The starting design is a nanobody with no settled position on its target, a GIY-YIG domain-containing protein. Every structure and binding outcome here is computed, and nothing has been measured.

Target sequence: MEVTVYILRCSDGSYYTGLTKQEVEARVWEHNEGIYDGYTSKRRPVELVFTETYDRIIDAIARERQIKGWSRVKKEALVALAYERLPELASRKRR

Starting nanobody: EVQLVESGGGLVQPGRSLTLSCAASGFTFSDSNMGWYRQAPGKQRELVAAIVDDKLKYADSVKGRFTISRDNAKNSIYLQMNSLRPEDTALYYCAAPLKIGGIQDTYWGQGTQVTVSS

In silico complex, binder last:
């Protein structure tokens, strides 16, 4: 089973960290439609800027909690490093 | 297991009314946000009406015509649709955004068809 940890950049420049067992693109669509009332619904549009996929749910939950506890600067560093390492993420930012 | 079952769709003439029902099971209903969404052919799925933290939210295109309600005793939400128009023709879905096992996902029903035609 795959679980994806993802990070969204919100319209105010802040970051949201989430998990999904489903396709991440569907989660991004749902956030932008306001389905998840809360943090992201008030800061739309949101943009997918980071993903990591895990085979075990427990590892994904631990990672998501770790990232949520990080400062904005540390989150930005993670996102920037992923763009340098993962060209497909950099190309998606263009959209 | 989460289940959402819509009913009450049909073919109706413009200006008429329909009531949609969504029976829910497999989660704590009374604390849950829920909503109605619709998808017309060739269009993206869109919000119609929702109950979020006991507040009612409506798409601009349906305000004053549609009413969402909840019956916690029957684990159900309803959509009263008045003054139906051809542009209301769509497949209508019940949805619940739930956090289960630490993971936030949206659970959808199979949908009920509403067709407004002369």
């Amino acid at each position: 089973m795959e679980v994806t940890v993802y990070i969204l950049r919100c319209s105010d420049g802040s970051y949201y960290t989430g998990l999904t067992k489903q396709e991440v693109e569907a989660r991004v669509w749902e956030h932008n439609e306001g389905i998840y009332d809360g943090y992201t619904s008030k800061r739309r549009p949101v943009e997918l800027v980071f993903t990591e996929t895990y085979d075990r749910i427990i590892d994904a939950i631990a990672r998501e909690r770790q990232i949520k506890g990080w400062s904005r600067v540390k989150k930005e560093a993670l996102v920037a490093l992923a763009y340098e390492r993962l060209p497909e993420l950099a190309s998606r930012k263009r959209r | 297991e989460v289940q959402l079952v819509e009913s009450g769709g049909g073919l109706v003439q413009p200006g008429r009314s329909l009531t949609l029902s969504c029976a829910a099971s497999g989660f704590t209903f009374s604390d849950s946000n829920m909503g109605w969404y619709r998808q017309a052919p060739g269009k993206q799925r869109e919000l119609v009406a929702a109950i979020v933290d006991d507040k009612l939210k409506y798409a601009d295109s349906v305000k004053g015509r549609f009413t969402i309600s909840r019956d916690n005793a029957k684990n159900s939400i309803y959509l009263q649709m008045n003054s139906l128009r051809p542009e209301d023709t769509a497949l209508y879905y019940c949805a619940a955004p739930l956090k289960i096992g630490g993971i936030q996902d949206t659970y959808w029903g199979q949908g009920t068809q509403v067709t407004v035609s002369s």

Residues are numbered sequentially along each chain, not by an antibody scheme. Each variant is built on the best so far, the working design, and compared with it.

## Arginine at 104

What does arginine in place of Gln104 do? This glutamine lies in CDR3, the nanobody's third binding loop, and has no identifiable partner.

Result: Predicted affinity falls. The longer, positive side chain leaves the pose unresolved, so no contacts explain the loss.

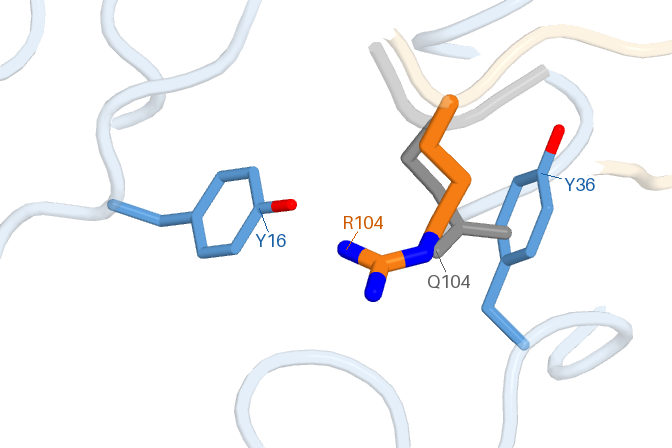
Arginine (orange) in place of Gln104 (gray), with the target's Tyr16 and Tyr36 in blue. In every panel, a dashed line is a polar contact in that particular model; the text counts only contacts that most of the models share.

## Glutamate at 105

Next door in CDR3, where contacts are equally uncertain, how does glutamate in place of Asp105 fare?

Result: It comes out behind in the prediction. Glutamate holds the same charge farther out, but without a reliable pose the cause is unclear.

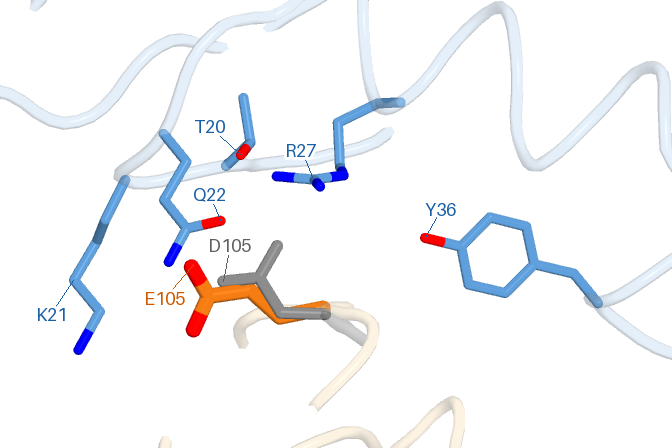
Glutamate in place of Asp105, with the target's Thr20, Lys21, Gln22 and Arg27.

## Histidine at 97

What about histidine in place of Pro97, another residue without defined contacts, near the start of CDR3?

Result: Predicted affinity rises sharply, and this becomes the working design. The nanobody now takes a definite pose, with His97 against the target's Ile35. Removing proline's backbone constraint may let the loop fit, and the histidine ring may contribute too.

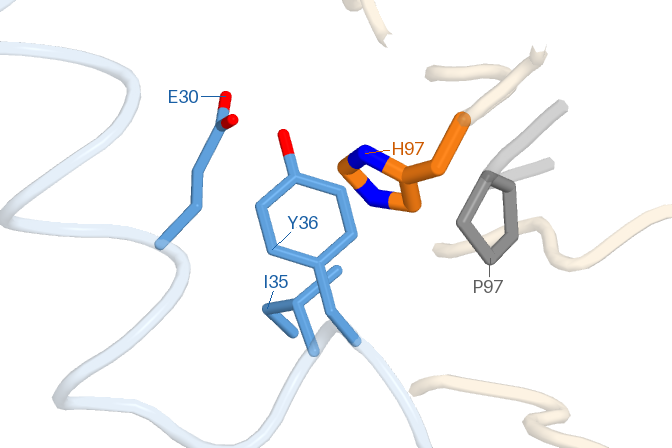
Histidine in place of Pro97, with the target's Glu30, Ile35 and Tyr36.

## Glutamine at 105

The binder's Asp105 now lies along the target's Thr20, Lys21 and Gln22, hydrogen bonding to Thr20 and the Lys21 backbone and forming a salt bridge with Arg27. What happens with glutamine in place of Asp105?

Result: The replacement is expected to hurt. Glutamine still touches Lys21 and Gln22 but loses those polar bonds, which probably outweighs contacts gained elsewhere.

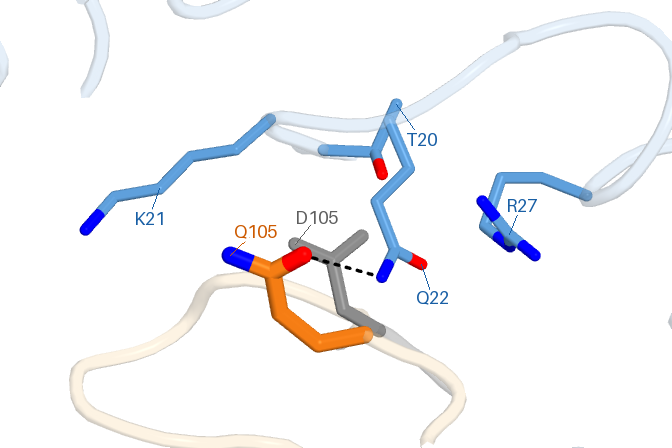
Glutamine in place of Asp105, with the target's Thr20, Lys21, Gln22 and Arg27.

## Aspartate at 33

In CDR1, Asn33 only grazes the target's Ile35. Does aspartate in place of Asn33 matter?

Result: The variant comes out far behind in the prediction, and its pose becomes uncertain. The two residues are similar in size, so the likely cause is the added negative charge or the loss of a hydrogen bond donor.

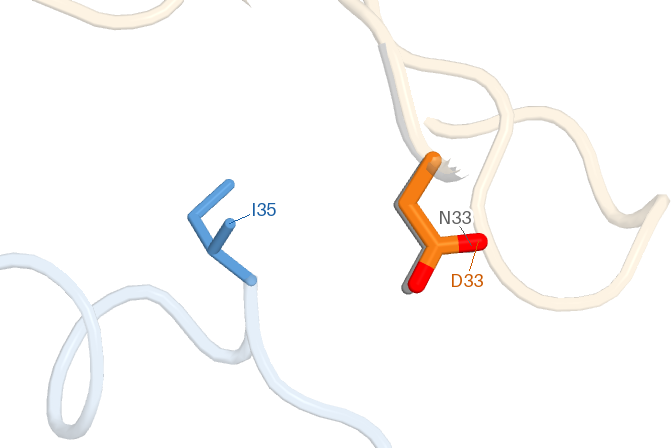
Aspartate in place of Asn33, overlaid on the earlier design's pose, with the target's Ile35.

## Valine at 97

The binder's His97 rests on the target's hydrophobic Ile35. How does valine in place of His97 compare?

Result: Predicted affinity falls. Valine touches both Ile35 and Tyr36 of the target, and other contacts appear, though the binder's Asp105 no longer rests against the target's Lys21. Added hydrophobic contact apparently cannot substitute for histidine.

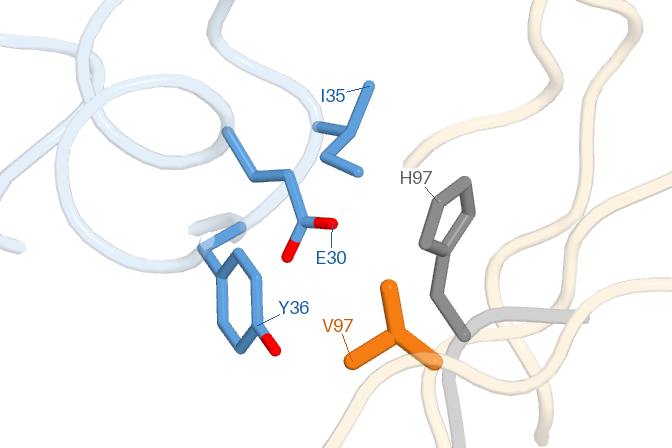
Valine in place of His97, with the target's Glu30, Ile35 and Tyr36.

## Phenylalanine at 97

And phenylalanine in place of His97, changing the ring that meets the target's Ile35?

Result: This is also expected to hurt. The Ile35 contact survives, so packing alone does not explain it. Histidine's polar nitrogens, absent from both valine and phenylalanine, may better suit a spot near the target's Glu30.

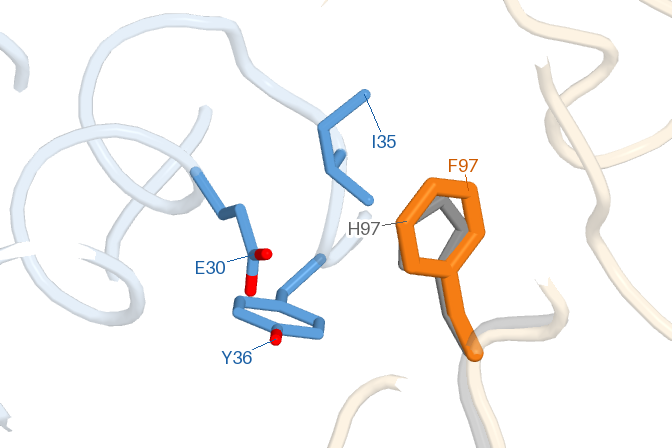
Phenylalanine in place of His97, with the target's Glu30, Ile35 and Tyr36.

## Glutamate at 104

The binder's Gln104 leans on the target's Tyr36. What does glutamate in place of Gln104 do?

Result: Predicted affinity falls steeply, and no dependable pose remains. Since the shape hardly changes, the switch from neutral amide to negative carboxylate is the probable cause.

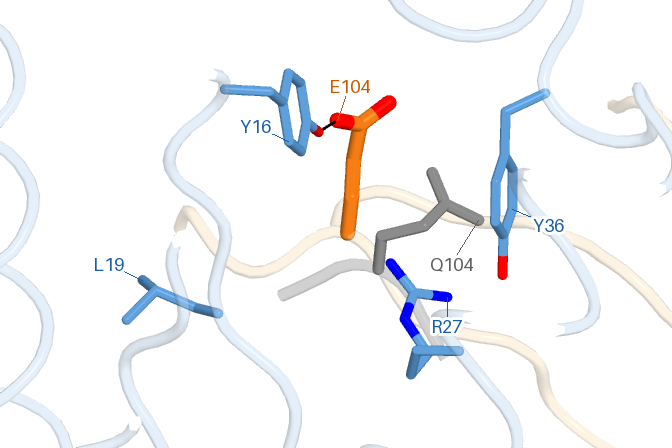
Glutamate in place of Gln104, with the target's Tyr16, Leu19, Arg27 and Tyr36.

## Aspartate at 104

How does a shorter acid, aspartate in place of Gln104, fare at that same contact with the target's Tyr36?

Result: It lands far behind in the prediction. Its backbone hydrogen bonds to the target's Arg27, but it loses touch with Tyr36, and its neighbors lose packing against the target's Thr20 and Lys21. Acids of either length seem unsuited here, despite the nearby positive charge.

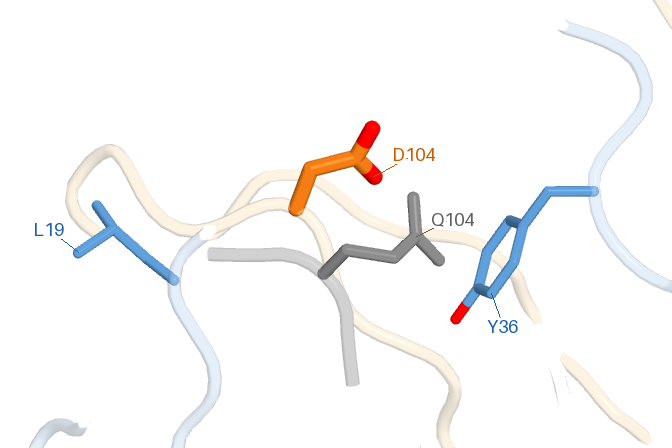
Aspartate in place of Gln104, with the target's Leu19 and Tyr36.

## Arginine at 104, with His97

With His97 in the binder and its Gln104 touching the target's Tyr36, what does arginine in place of Gln104 do?

Result: It comes out ahead in the prediction and joins the working design. Arg104 lies against the target's Arg27 and Tyr36, while its backbone hydrogen bonds to Thr20 and the Leu19 backbone. The binder's Asn33 gains a hydrogen bond to the target's Ile35 backbone, and His97 reaches Glu30 and Tyr36.

Arginine's long chain and flat tip may seat the loop better. The same replacement is predicted to hurt the starting design, so its value appears to depend on the pose that comes with His97.

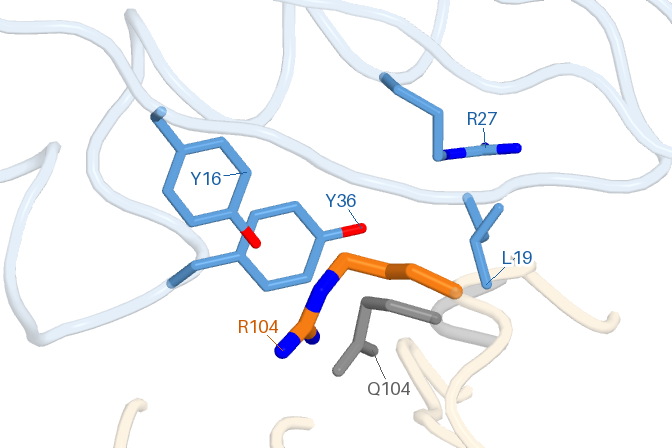
Arginine in place of Gln104, with the target's Tyr16, Leu19, Arg27 and Tyr36.

## Valine at 57

In CDR2, Lys57 hydrogen bonds to the target's Glu33 backbone but sits near its positively charged Arg44. What is the net effect of valine in place of Lys57?

Result: Predicted affinity falls. Valine makes no lasting contact with the target, suggesting that the hydrogen bond is worth more than any relief from repulsion.

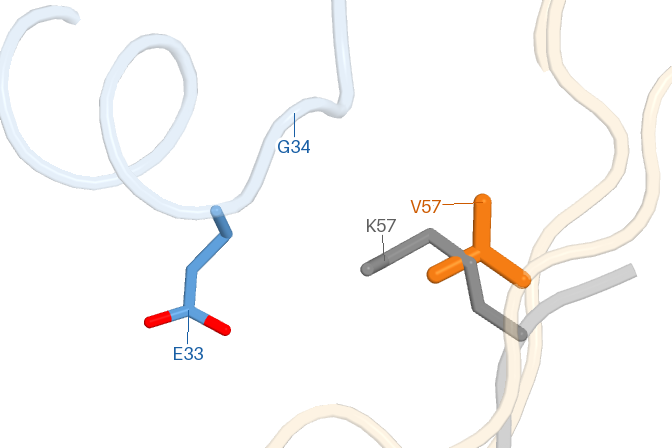
Valine in place of Lys57, with the target's Glu33 and Gly34.

## Serine at 53

Also in CDR2, Asp53 touches another acid, the target's Asp37. What happens with serine in place of Asp53?

Result: The replacement is expected to help and is carried forward. Ser53 keeps the contact and hydrogen bonds to Asp37. Exchanging a repelling charge for a small hydroxyl donor likely explains the gain.

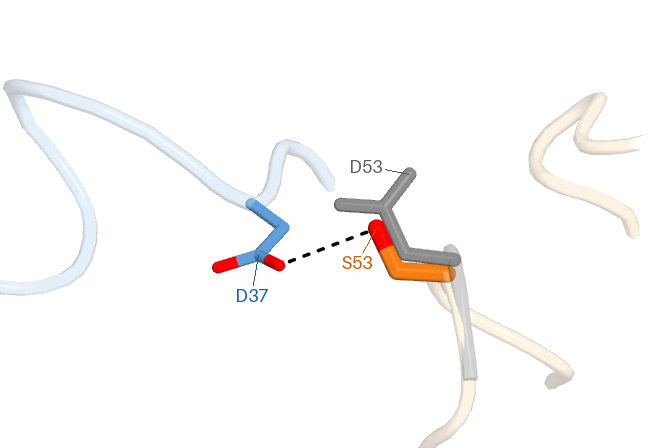
Serine in place of Asp53, with the target's Asp37.

## Serine at 105

The binder's Asp105 now hydrogen bonds to the target's Thr20 and the backbones of Lys21 and Gln22, nestling against the latter pair. How does serine in place of Asp105 fare?

Result: Predicted affinity falls sharply. Serine merely brushes Lys21 and Gln22, and the hydrogen bonds vanish. A short hydroxyl probably cannot stand in for a carboxylate that accepts bonds from several directions.

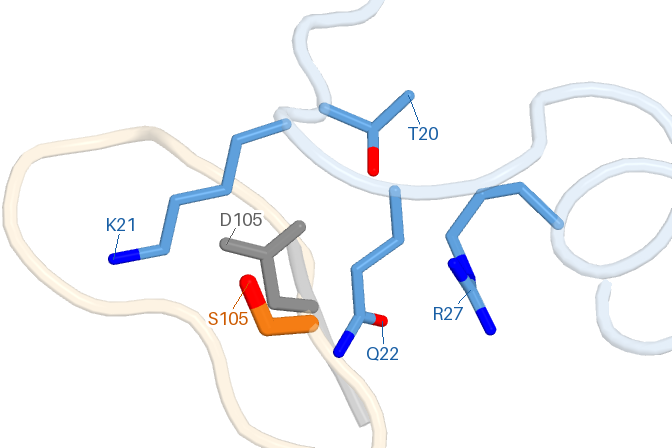
Serine in place of Asp105, with the target's Thr20, Lys21, Gln22 and Arg27.

## Leucine at 105

What about leucine in place of Asp105, setting a similarly branched but nonpolar group where aspartate bonds to the target's Thr20 through Gln22?

Result: The variant comes out far behind in the prediction and cannot be placed reliably. Leucine's side chain forms no hydrogen bonds, which again suggests that this site needs aspartate's polar chemistry.

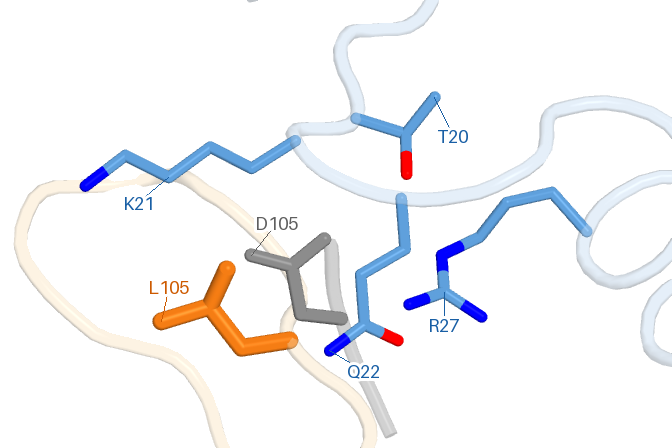
Leucine in place of Asp105, with the target's Thr20, Lys21, Gln22 and Arg27.

## Leucine at 106

In CDR3, Thr106 hydrogen bonds to the target's Arg27 and Glu30 and, through its own backbone, to Gln22. What does leucine in place of Thr106 do?

Result: It is expected to hurt badly. The nanobody adopts another pose, with Leu106 against the target's Trp70, Lys74, Ala77 and Leu78. Losing the hydroxyl probably removes an anchor that this new patch cannot replace.

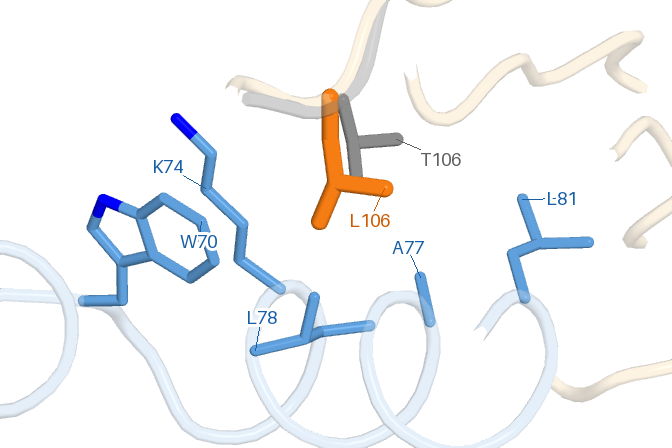
Leucine in place of Thr106, with the old binder overlaid on the new pose beside the target's Trp70, Lys74, Ala77 and Leu78.

## Proline at 97

The binder's His97 now touches the target's Glu30 and Ile35 and hydrogen bonds to Glu30. With Ser53 and Arg104 in the binder, what does proline in place of His97 do?

Result: Predicted affinity falls a long way, and the pose is again unresolved. Proline restricts the backbone and cannot supply that hydrogen bond, and the other replacements apparently cannot compensate.

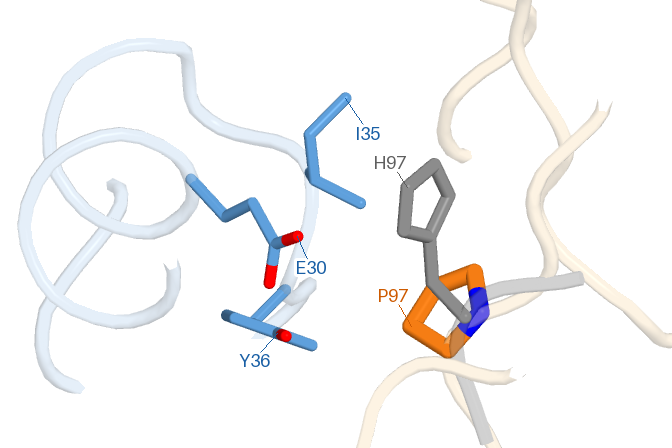
Proline in place of His97, with the target's Glu30, Ile35 and Tyr36.

## What the target wants

The best design carries serine in place of Asp53, histidine in place of Pro97 and arginine in place of Gln104. It comes out far ahead of the start in the prediction, with a confidently modelled interface.

Final nanobody: EVQLVESGGGLVQPGRSLTLSCAASGFTFSDSNMGWYRQAPGKQRELVAAIVSDKLKYADSVKGRFTISRDNAKNSIYLQMNSLRPEDTALYYCAAHLKIGGIRDTYWGQGTQVTVSS

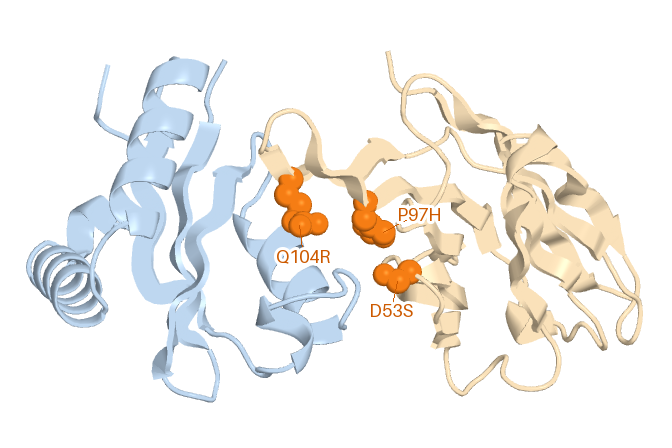
The final complex, with the target pale blue, the binder pale orange and side chains that differ from the start as orange spheres.

The predictions favor an interface carried mainly by CDR3. Position 97 suits histidine, a polar ring that meets the target's Ile35 and bonds to Glu30. The binder's Ile103 supplies packing around the target's Val3 and Leu19. With His97 present, position 104 favors a long arginine across the target's Arg27 and Tyr36. Position 105 favors aspartate for bonding along Thr20 through Gln22, and 106 a threonine hydroxyl for Arg27 and Glu30.

In the other loops, the predictions favor hydrogen bond donors: asparagine at 33 for the target's Ile35 backbone, serine at 53 for its Asp37, and lysine at 57 for its Glu33 backbone. They argue against proline at 97, acids at 33, 53 and 104, and nonpolar replacements for the hydrogen bonding side chains at 57, 97, 105 and 106.